# Mutating an antibody Fv against a bacterial DUF4440 domain-containing protein

The binder covers a surface of helices and adjoining loops on a bacterial DUF4440 domain-containing protein. Several acidic side chains lie on this surface, along with nonpolar ones such as methionine, proline and alanine.

Target sequence: MVHLLKPLPALTALLLITAMAGGAPAQERRDIPALTVHGEPAQAGDAAGIADFIDDYRAAWGMQDTETLMALHTADTEWINAYARIFQGREPLGEFLETRLFPGFDASVSQGEADNMTVISTRHIGNDGAVVHLYTDSDRGAAANPGEPLRRVHFHLVLERAGAGWQIAHTVIMDART

Starting antibody Fv: VH: QVQLKESGPGLVAPSQSLSITCTVSGFSKVWVIYNWVRQPPGKGLEWLGMILSSGSTDYNSALKSRLSISKDNSKSQVFLKMNSLHTDDTARYYCARTKPKALEYWGQGTTLTVSS VL: DIQMTQSPASLSASVGETVTITCRASGNVKGILAWYQQKQGKSPQLLVYYASRLADGVPSRFSGSGSGTQYSLKINSLQPEDFGSYYCQHANIAPYTFGGGTKLEIK

Modelled complex:
């Protein structure tokens, strides 16, 4: 009399029918879409100039190079992070990066974020402005809290023309929740 | 290109105060950190403190009560003050400028002798 | 505060030899470690920063390595101009302490 071996398929079907347990954040890298460019570059070479600027930003971030990072920002820059902490001006931003943010991470974490930093879109605005949308992520590695997922982050960098180059007038950082 | 030059009193009596000036010339970044380091004769390097571009300071924990670092951006100068000198403060005093997480540009140093 | 223990305190070697100097931190300095060379009567000169990156103009016979609390400076094919004193320094969290130094002498 053998009739007791039916539990797994029914239990699995029940879990599938009751819907997913909820919206736990995705723990994987996002699929990065092809680069999108909005609007028209005001000058020949602007797209390349912005790409070079982002390469400089990426390199400085990877090295925790506060001095170089601050040179990439306007004097009156504004910076807001994923916790709504706001810094107004290059001086307090540099102090925060140097004394609070970067000391909390291994050098390898900063380099990983820089390596993963990817342009999703660039929007040209008028003659002297652009917005660059970046994505990056990091594995919290040996320094990360146990059980914390891959942190996925989006940046909006509002660039303004500065002589032959560009500077960041405004930074907005957001955690990806989905 | 970047140059740092220390100037100070040379010889000071015990219990008096030291004041050393670092004059900076050449290319300058818009956001910089300056450090002070000393070296007693025949001994190793000792970090004294730093001043960030914002004016915020940090000091060697053992010397903090006697140290003050300040700057005057209009003169491209950084200042070290040390109070209550004793003979153990005899050393060569350097100013140095930061490269990410290191001291790339050093002055030639100025010697302080504390003697009665 | 993080203490830097540097060894050996002195080292004798011949031209052409390979030498290694070590630096141990009392706490994790997160790869934020520099090496300096100081010749008699001169200011210190940066050799390595960020544990393993060579400063401009430094010969490739110098290399740095390490992570966490343990770091090394290696000098391959020692040259006559390489003798002098060597110091490590961390710069993660102030105070930015130096190691006690290593005097490298040519046999």
């Amino acid at each position: 009399m053998v009739h007791l071996l039916k539990p797994l398929p029914a239990l699995t079907a029940l879990l599938l029918i009751t819907a997913m347990a909820g919206g736990a954040p995705a723990q994987e890298r996002r699929d990065i879409p092809a680069l999108t460019v909005h609007g028209e570059p005001a000058q020949a070479g602007d797209a390349a100039g912005i790409a070079d600027f982002i390469d400089d930003y990426r390199a400085a971030w990877g090295m925790q190079d506060t001095e170089t990072l601050m040179a990439l920002h306007t004097a009156d820059t504004e910076w807001i992070n994923a916790y709504a902490r706001i810094f107004q001006g290059r001086e307090p931003l540099g102090e925060f990066l140097e004394t609070r943010l970067f000391p909390g991470f291994d050098a390898s974490v900063s380099q990983g974020e820089a390596d993963n930093m990817t342009v999703i879109s660039t929007r040209h605005i008028g003659n002297d402005g652009a917005v660059v949308h970046l994505y990056t992520d990091s594995d919290r590695g040996a320094a990360a809290n146990p059980g914390e997922p891959l942190r996925r982050v989006h940046f909006h960098l509002v660039l303004e023309r500065a002589g032959a180059g560009w500077q960041i007038a405004h930074t907005v950082i957001m955690d990806a929740r989905t | 290109q970047v140059q740092l030059k220390e100037s100070g009193p040379g010889l000071v009596a015990p219990s008096q105060s030291l004041s050393i000036t670092c004059t900076v010339s050449g290319f300058s970044k818009v956001w910089v950190i300056y450090n002070w380091v000393r070296q007693p004769p025949g001994k190793g390097l000792e970090w004294l403190g730093m001043i960030l571009s914002s004016g915020s300071t940090d000091y060697n924990s053992a010397l903090k009560s006697r140290l003050s670092i300040s700057k005057d951006n209009s003169k491209s100068q950084v200042f070290l003050k040390m109070n209550s000198l004793h003979t153990d403060d005899t050393a060569r005093y350097y100013c140095a400028r930061t490269k990410p997480k290191a001291l790339e540009y050093w002055g030639q140093g100025t010697t302080l002798t504390v003697s009665s | 505060d993080i203490q830097m223990t540097q060894s050996p305190a002195s080292l004798s070697a011949s031209v052409g030899e390979t030498v290694t100097i070590t630096c141990r931190a009392s706490g994790n300095v997160k790869g934020i470690l520099a090496w300096y060379q100081q010749k008699q009567g001169k200011s210190p000169q940066l050799l390595v920063y960020y544990a393993s990156r060579l400063a401009d103009g430094v010969p490739s016979r110098f290399s740095g390595s390490g992570s966490g609390t343990q770091y090394s400076l290696k000098i391959n094919s020692l040259q006559p101009e390489d003798f002098g004193s060597y110091y490590c320094q961390h710069a993660n969290i102030a105070p930015y302490t130096f190691g006690g130094g290593t005097k490298l002498e040519i046999k």

All structures and binding effects are computed, and none has been tested experimentally. Binder residues are marked VH or VL, and unmarked residues belong to the target. Numbering is sequential along each chain and follows no antibody scheme. Each mutant is built on the running best, initially the starting Fv.

## VH W31->Y and VH K101->R

VH W31->Y with VH K101->R is likely an improvement. In CDR-H3, arginine keeps lysine's salt bridge to E98, adds a hydrogen bond to the E98 backbone and rests against Q64, as suits a broad group with several donors. In CDR-H1, tyrosine still covers T66, E67, M70, E91 and G94 but leaves R90 and E98, and trades a hydrogen bond to E91 for one to the E95 backbone. Their contributions cannot be separated, and both mutations are carried forward.

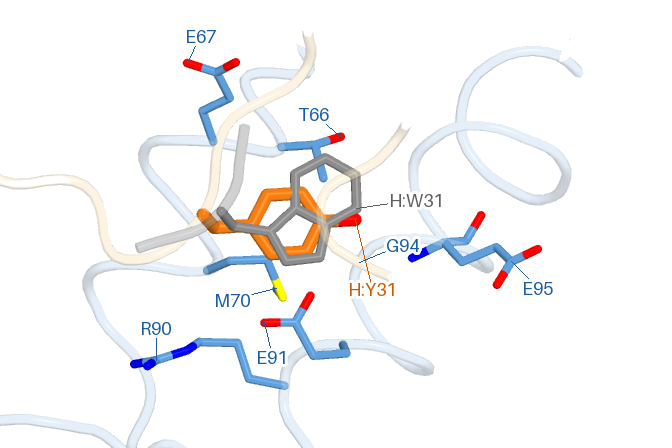
VH W31->Y, with the old side chain gray, the new one orange, and target residues including M70, E91 and E95 blue. Dashes in these pictures mark polar contacts in a single prediction; the text counts only contacts that most of the models share.

## VH R101->Y and VL N92->H

The mutant with VH R101->Y and VL N92->H has far lower predicted affinity than the running best. It cannot be placed reliably on the target, so its contacts are unknown. Tyrosine lacks the charge that pairs with E98, a plausible cause, although replacing VL N92 beside P103 may also matter. Neither mutation is kept.

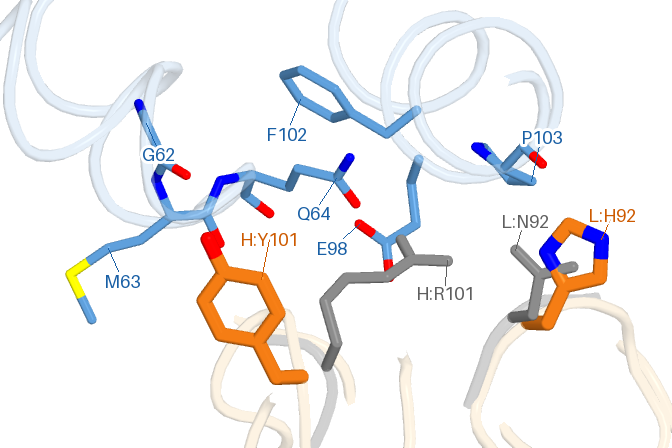
VH R101->Y and VL N92->H, overlaid on the earlier design's pose near Q64, E98 and P103.

## VH I33->D and VH R101->L

Computationally, the binder carrying VH I33->D and VH R101->L binds much less favorably than the running best. Its placement is also uncertain. Leucine cannot form the E98 salt bridge, and aspartate puts a negative charge where isoleucine lies against E67 and E98. Lost attraction and added repulsion could both contribute, and the pair is dropped.

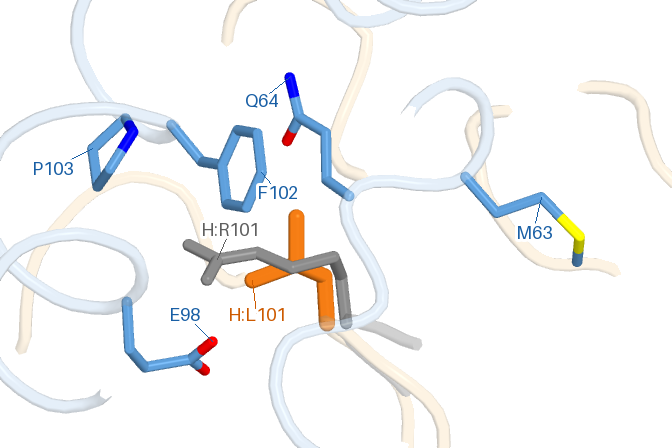
VH R101->L, overlaid on the earlier design's pose near Q64, E98 and F102.

## VL Y50->L and VL R53->I

With VL Y50->L and VL R53->I in place, predicted binding rises. CDR-L2 gives up tyrosine's hydrogen bonds to the M63 and Q64 backbones and arginine's to Q111. Both new side chains sit against M63, suggesting that a nonpolar setting for this methionine is worth more than those bonds. Both mutations join the running best.

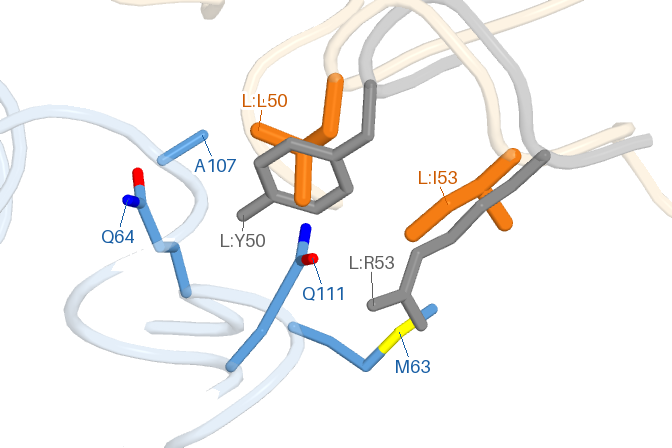
VL Y50->L and VL R53->I with M63, Q64, A107 and Q111.

## VH S54->T and VH P100->K

VH S54->T with VH P100->K is likely a gain. In CDR-H2, threonine retains the hydrogen bond to E95 and loses a backbone bond to E91, while its larger side chain fits against both glutamates. Lysine contacts M63 and D65 as proline does, and its charge may suit the acidic surroundings. Elsewhere, VH R101 gains a hydrogen bond to Q64 and contact with F102, VH Y31 bonds to the G94 backbone, and VH K29 loses a salt bridge to E67. Both mutations are retained.

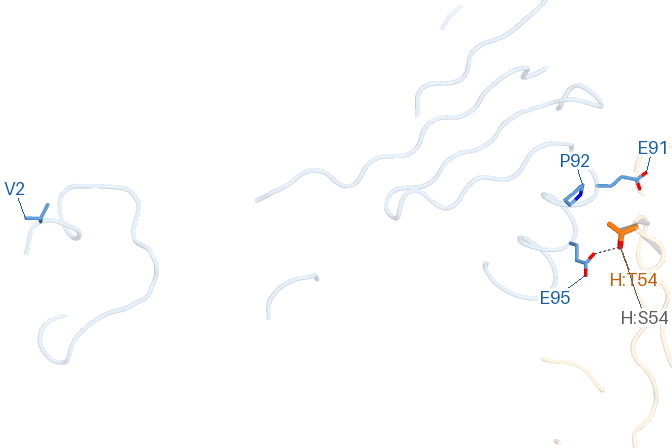
VH S54->T beside E91, P92 and E95.

## VH K100->S and VL N92->Y

The mutant with VH K100->S and VL N92->Y has predicted affinity similar to the running best. Serine leaves D65 but forms a hydrogen bond to the M63 backbone. In CDR-L3, tyrosine stays against P103 without asparagine's bond to its backbone. These gains and losses may offset each other, and the running best is unchanged.

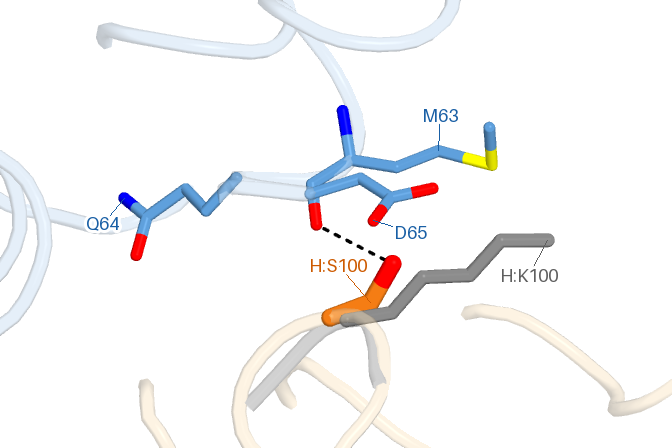
VH K100->S beside M63, Q64 and D65.

## VH G55->D and VH K100->G

In the models, the binder carrying VH G55->D and VH K100->G binds comparably to the running best. VH position 55 makes no persistent target contact with either residue. Glycine surrenders most of lysine's contact with M63 and D65, which suggests that this lysine is dispensable. Neither mutation is adopted.

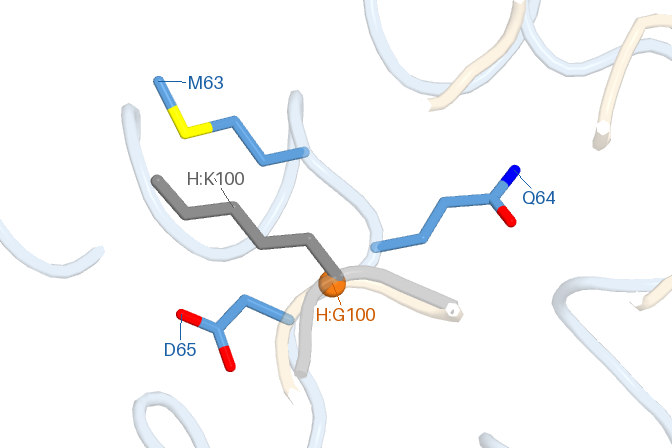
VH K100->G beside M63, Q64 and D65.

## VL G31->N and VL Y49->N

With VL G31->N and VL Y49->N in place, predicted binding stays level. The CDR-L1 asparagine settles against D106, which glycine only grazes, while the framework asparagine loses most of tyrosine's contact with M63. The effects may cancel or may both be small. The pair is set aside.

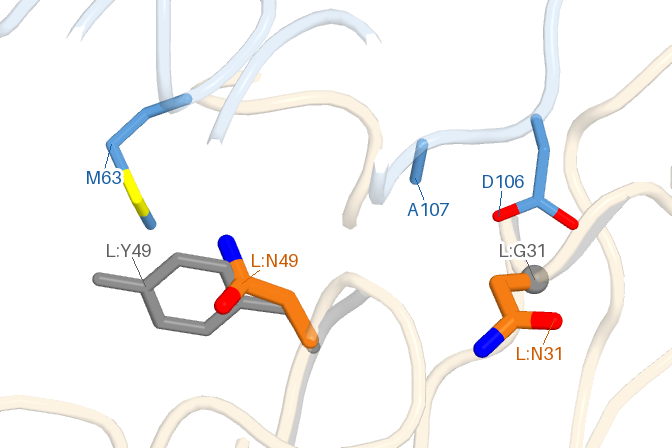
VL G31->N and VL Y49->N with M63, D106 and A107.

## VH A102->S and VL L50->Y

VH A102->S with VL L50->Y is likely a setback. Neither residue at VH position 102 engages the target consistently. The restored tyrosine keeps leucine's contacts with M63 and A107 and adds a hydrogen bond to the M63 backbone, but VH R101 loses its close packing against E98. The result fits a preference for leucine beside M63, although the contacts do not settle the cause. Both mutations are discarded.

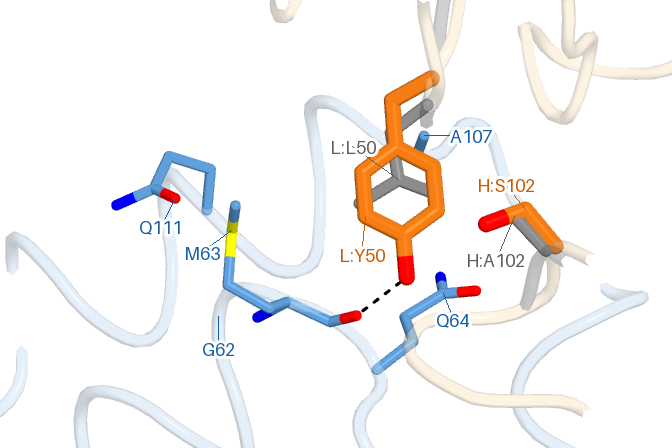
VL L50->Y and VH A102->S, shown with M63, Q64 and A107.

## VH Y31->W and VH T54->G

Predicted affinity for the mutant with VH Y31->W and VH T54->G is about that of the running best. Tryptophan regains R90, E98 and the hydrogen bond to E91, losing E67 and tyrosine's bonds to the target backbone. Glycine loses E95 but bonds to E91 through its own backbone. Either aromatic residue appears acceptable at VH position 31, and the running best stands.

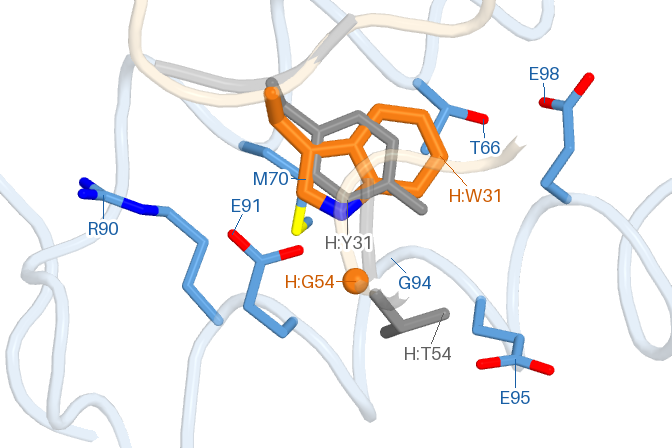
VH Y31->W and VH T54->G with M70, R90, E91, E95 and E98.

## VH V30->H and VL I32->Y

Computationally, the binder carrying VH V30->H and VL I32->Y binds about as well as the running best. Histidine keeps R90 but loses A71. Where isoleucine only skims the target, tyrosine forms hydrogen bonds to Q64 and the F102 and F105 backbones. VH R101 meanwhile loses its Q64 bond and F102 contact, so tyrosine may largely be taking over existing partners. Neither mutation is kept.

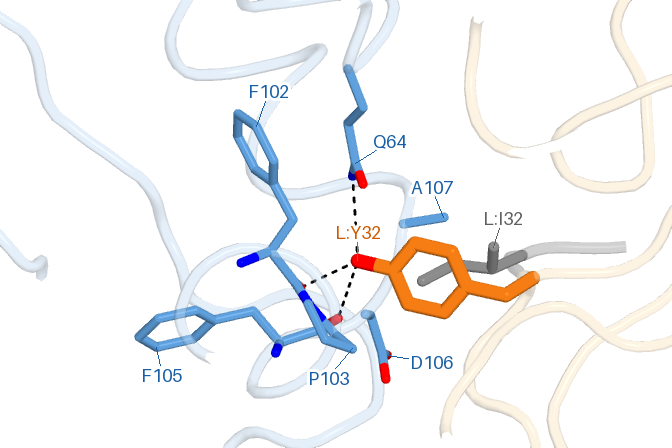
VL I32->Y among Q64, F102, P103, F105, D106 and A107.

## VH T54->S and VH T98->L

With VH T54->S and VH T98->L in place, binding is expected to hold steady. Serine preserves the hydrogen bond to E95, and leucine, like the threonine it replaces, only brushes E67 and E98. The extra methyl group of VH T54 thus seems unnecessary in this pairing. The running best carries on unchanged.

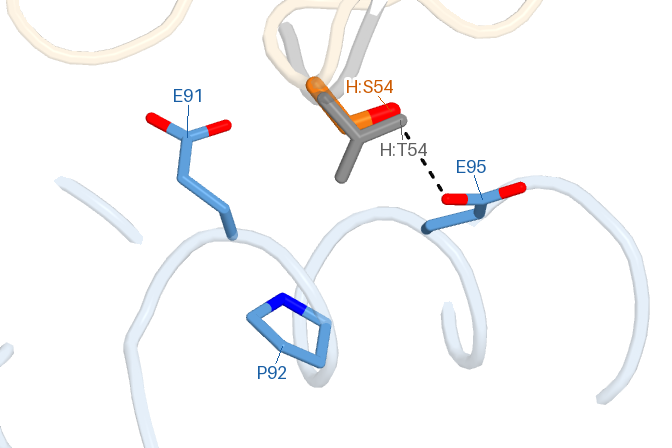
VH T54->S beside E91, P92 and E95.

## VH R101->G and VL I32->N

The mutant with VH R101->G and VL I32->N falls far below the running best in predicted affinity. Glycine removes the E98 salt bridge, the hydrogen bonds to Q64 and the E98 backbone, and the contacts with F102 and P103. VH K99 also loses its bonds to D65 and T68. VL position 32 is marginal before and after, so arginine's removal is the more probable cause. The pair is dropped.

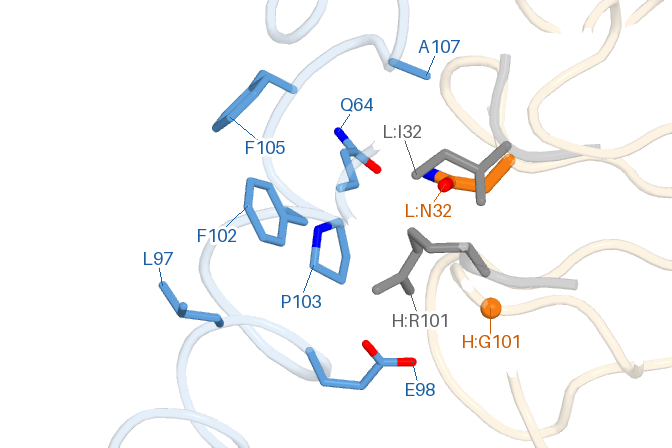
VH R101->G and VL I32->N with Q64, E98, F102 and P103.

## VH S53->E and VL L50->D

In the models, the binder carrying VH S53->E and VL L50->D binds far less favorably than the running best. Glutamate replaces serine's hydrogen bond to E91 with a close approach between negative charges. Aspartate still meets A107 but loses leucine's nonpolar contact with M63. Either mutation could account for the decline, and neither is retained.

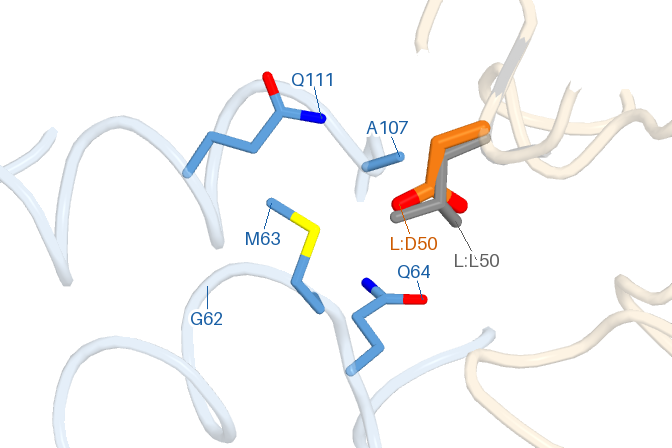
VL L50->D near M63, Q64 and A107.

## The resulting design and the target's preferences

The overall best design carries VH W31->Y, VH S54->T, VH P100->K, VH K101->R, VL Y50->L and VL R53->I. It is predicted to bind far better than the starting Fv, and its interface is modeled with confidence.

Final Fv: VH: QVQLKESGPGLVAPSQSLSITCTVSGFSKVYVIYNWVRQPPGKGLEWLGMILSTGSTDYNSALKSRLSISKDNSKSQVFLKMNSLHTDDTARYYCARTKKRALEYWGQGTTLTVSS VL: DIQMTQSPASLSASVGETVTITCRASGNVKGILAWYQQKQGKSPQLLVYLASILADGVPSRFSGSGSGTQYSLKINSLQPEDFGSYYCQHANIAPYTFGGGTKLEIK

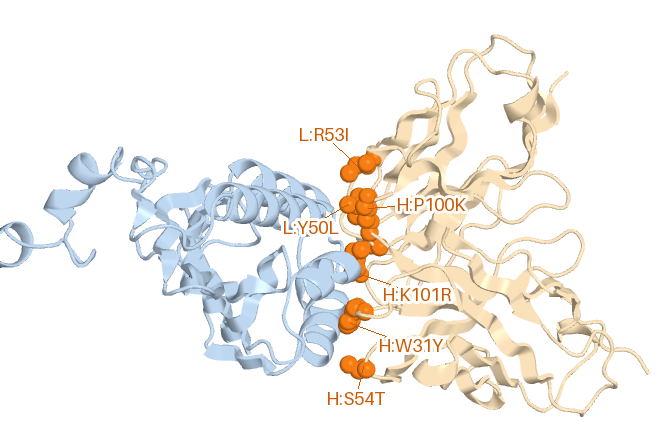
The whole final complex, with the target pale blue, the binder pale orange and side chains that differ from the start as orange spheres.

The predictions favor positive charges and hydrogen bond donors facing the target's acidic residues. In CDR-H3, VH R101 pairs with E98, VH R97 with E67 and VH K99 with D65. An aromatic ring at VH position 31 spans M70 and G94, while small hydroxyl side chains at VH positions 53, 54 and 56 bond to E91 and E95.

Around M63, the predictions favor aliphatic side chains, represented by VL L50 and VL I53. VL K30, VL N92 and VL I93 cover the stretch from P103 to A107. VH positions 54 and 100 appear tolerant, and extra hydrogen bonds alone do not ensure better predicted binding.

Because the mutations come in pairs, individual effects remain inferences. The clearest thing to avoid is replacing VH R101 with an uncharged residue, since every such mutant is predicted to bind far worse. The predictions also argue against acidic side chains at VH positions 33 and 53, beside target glutamates, and at VL position 50, beside M63.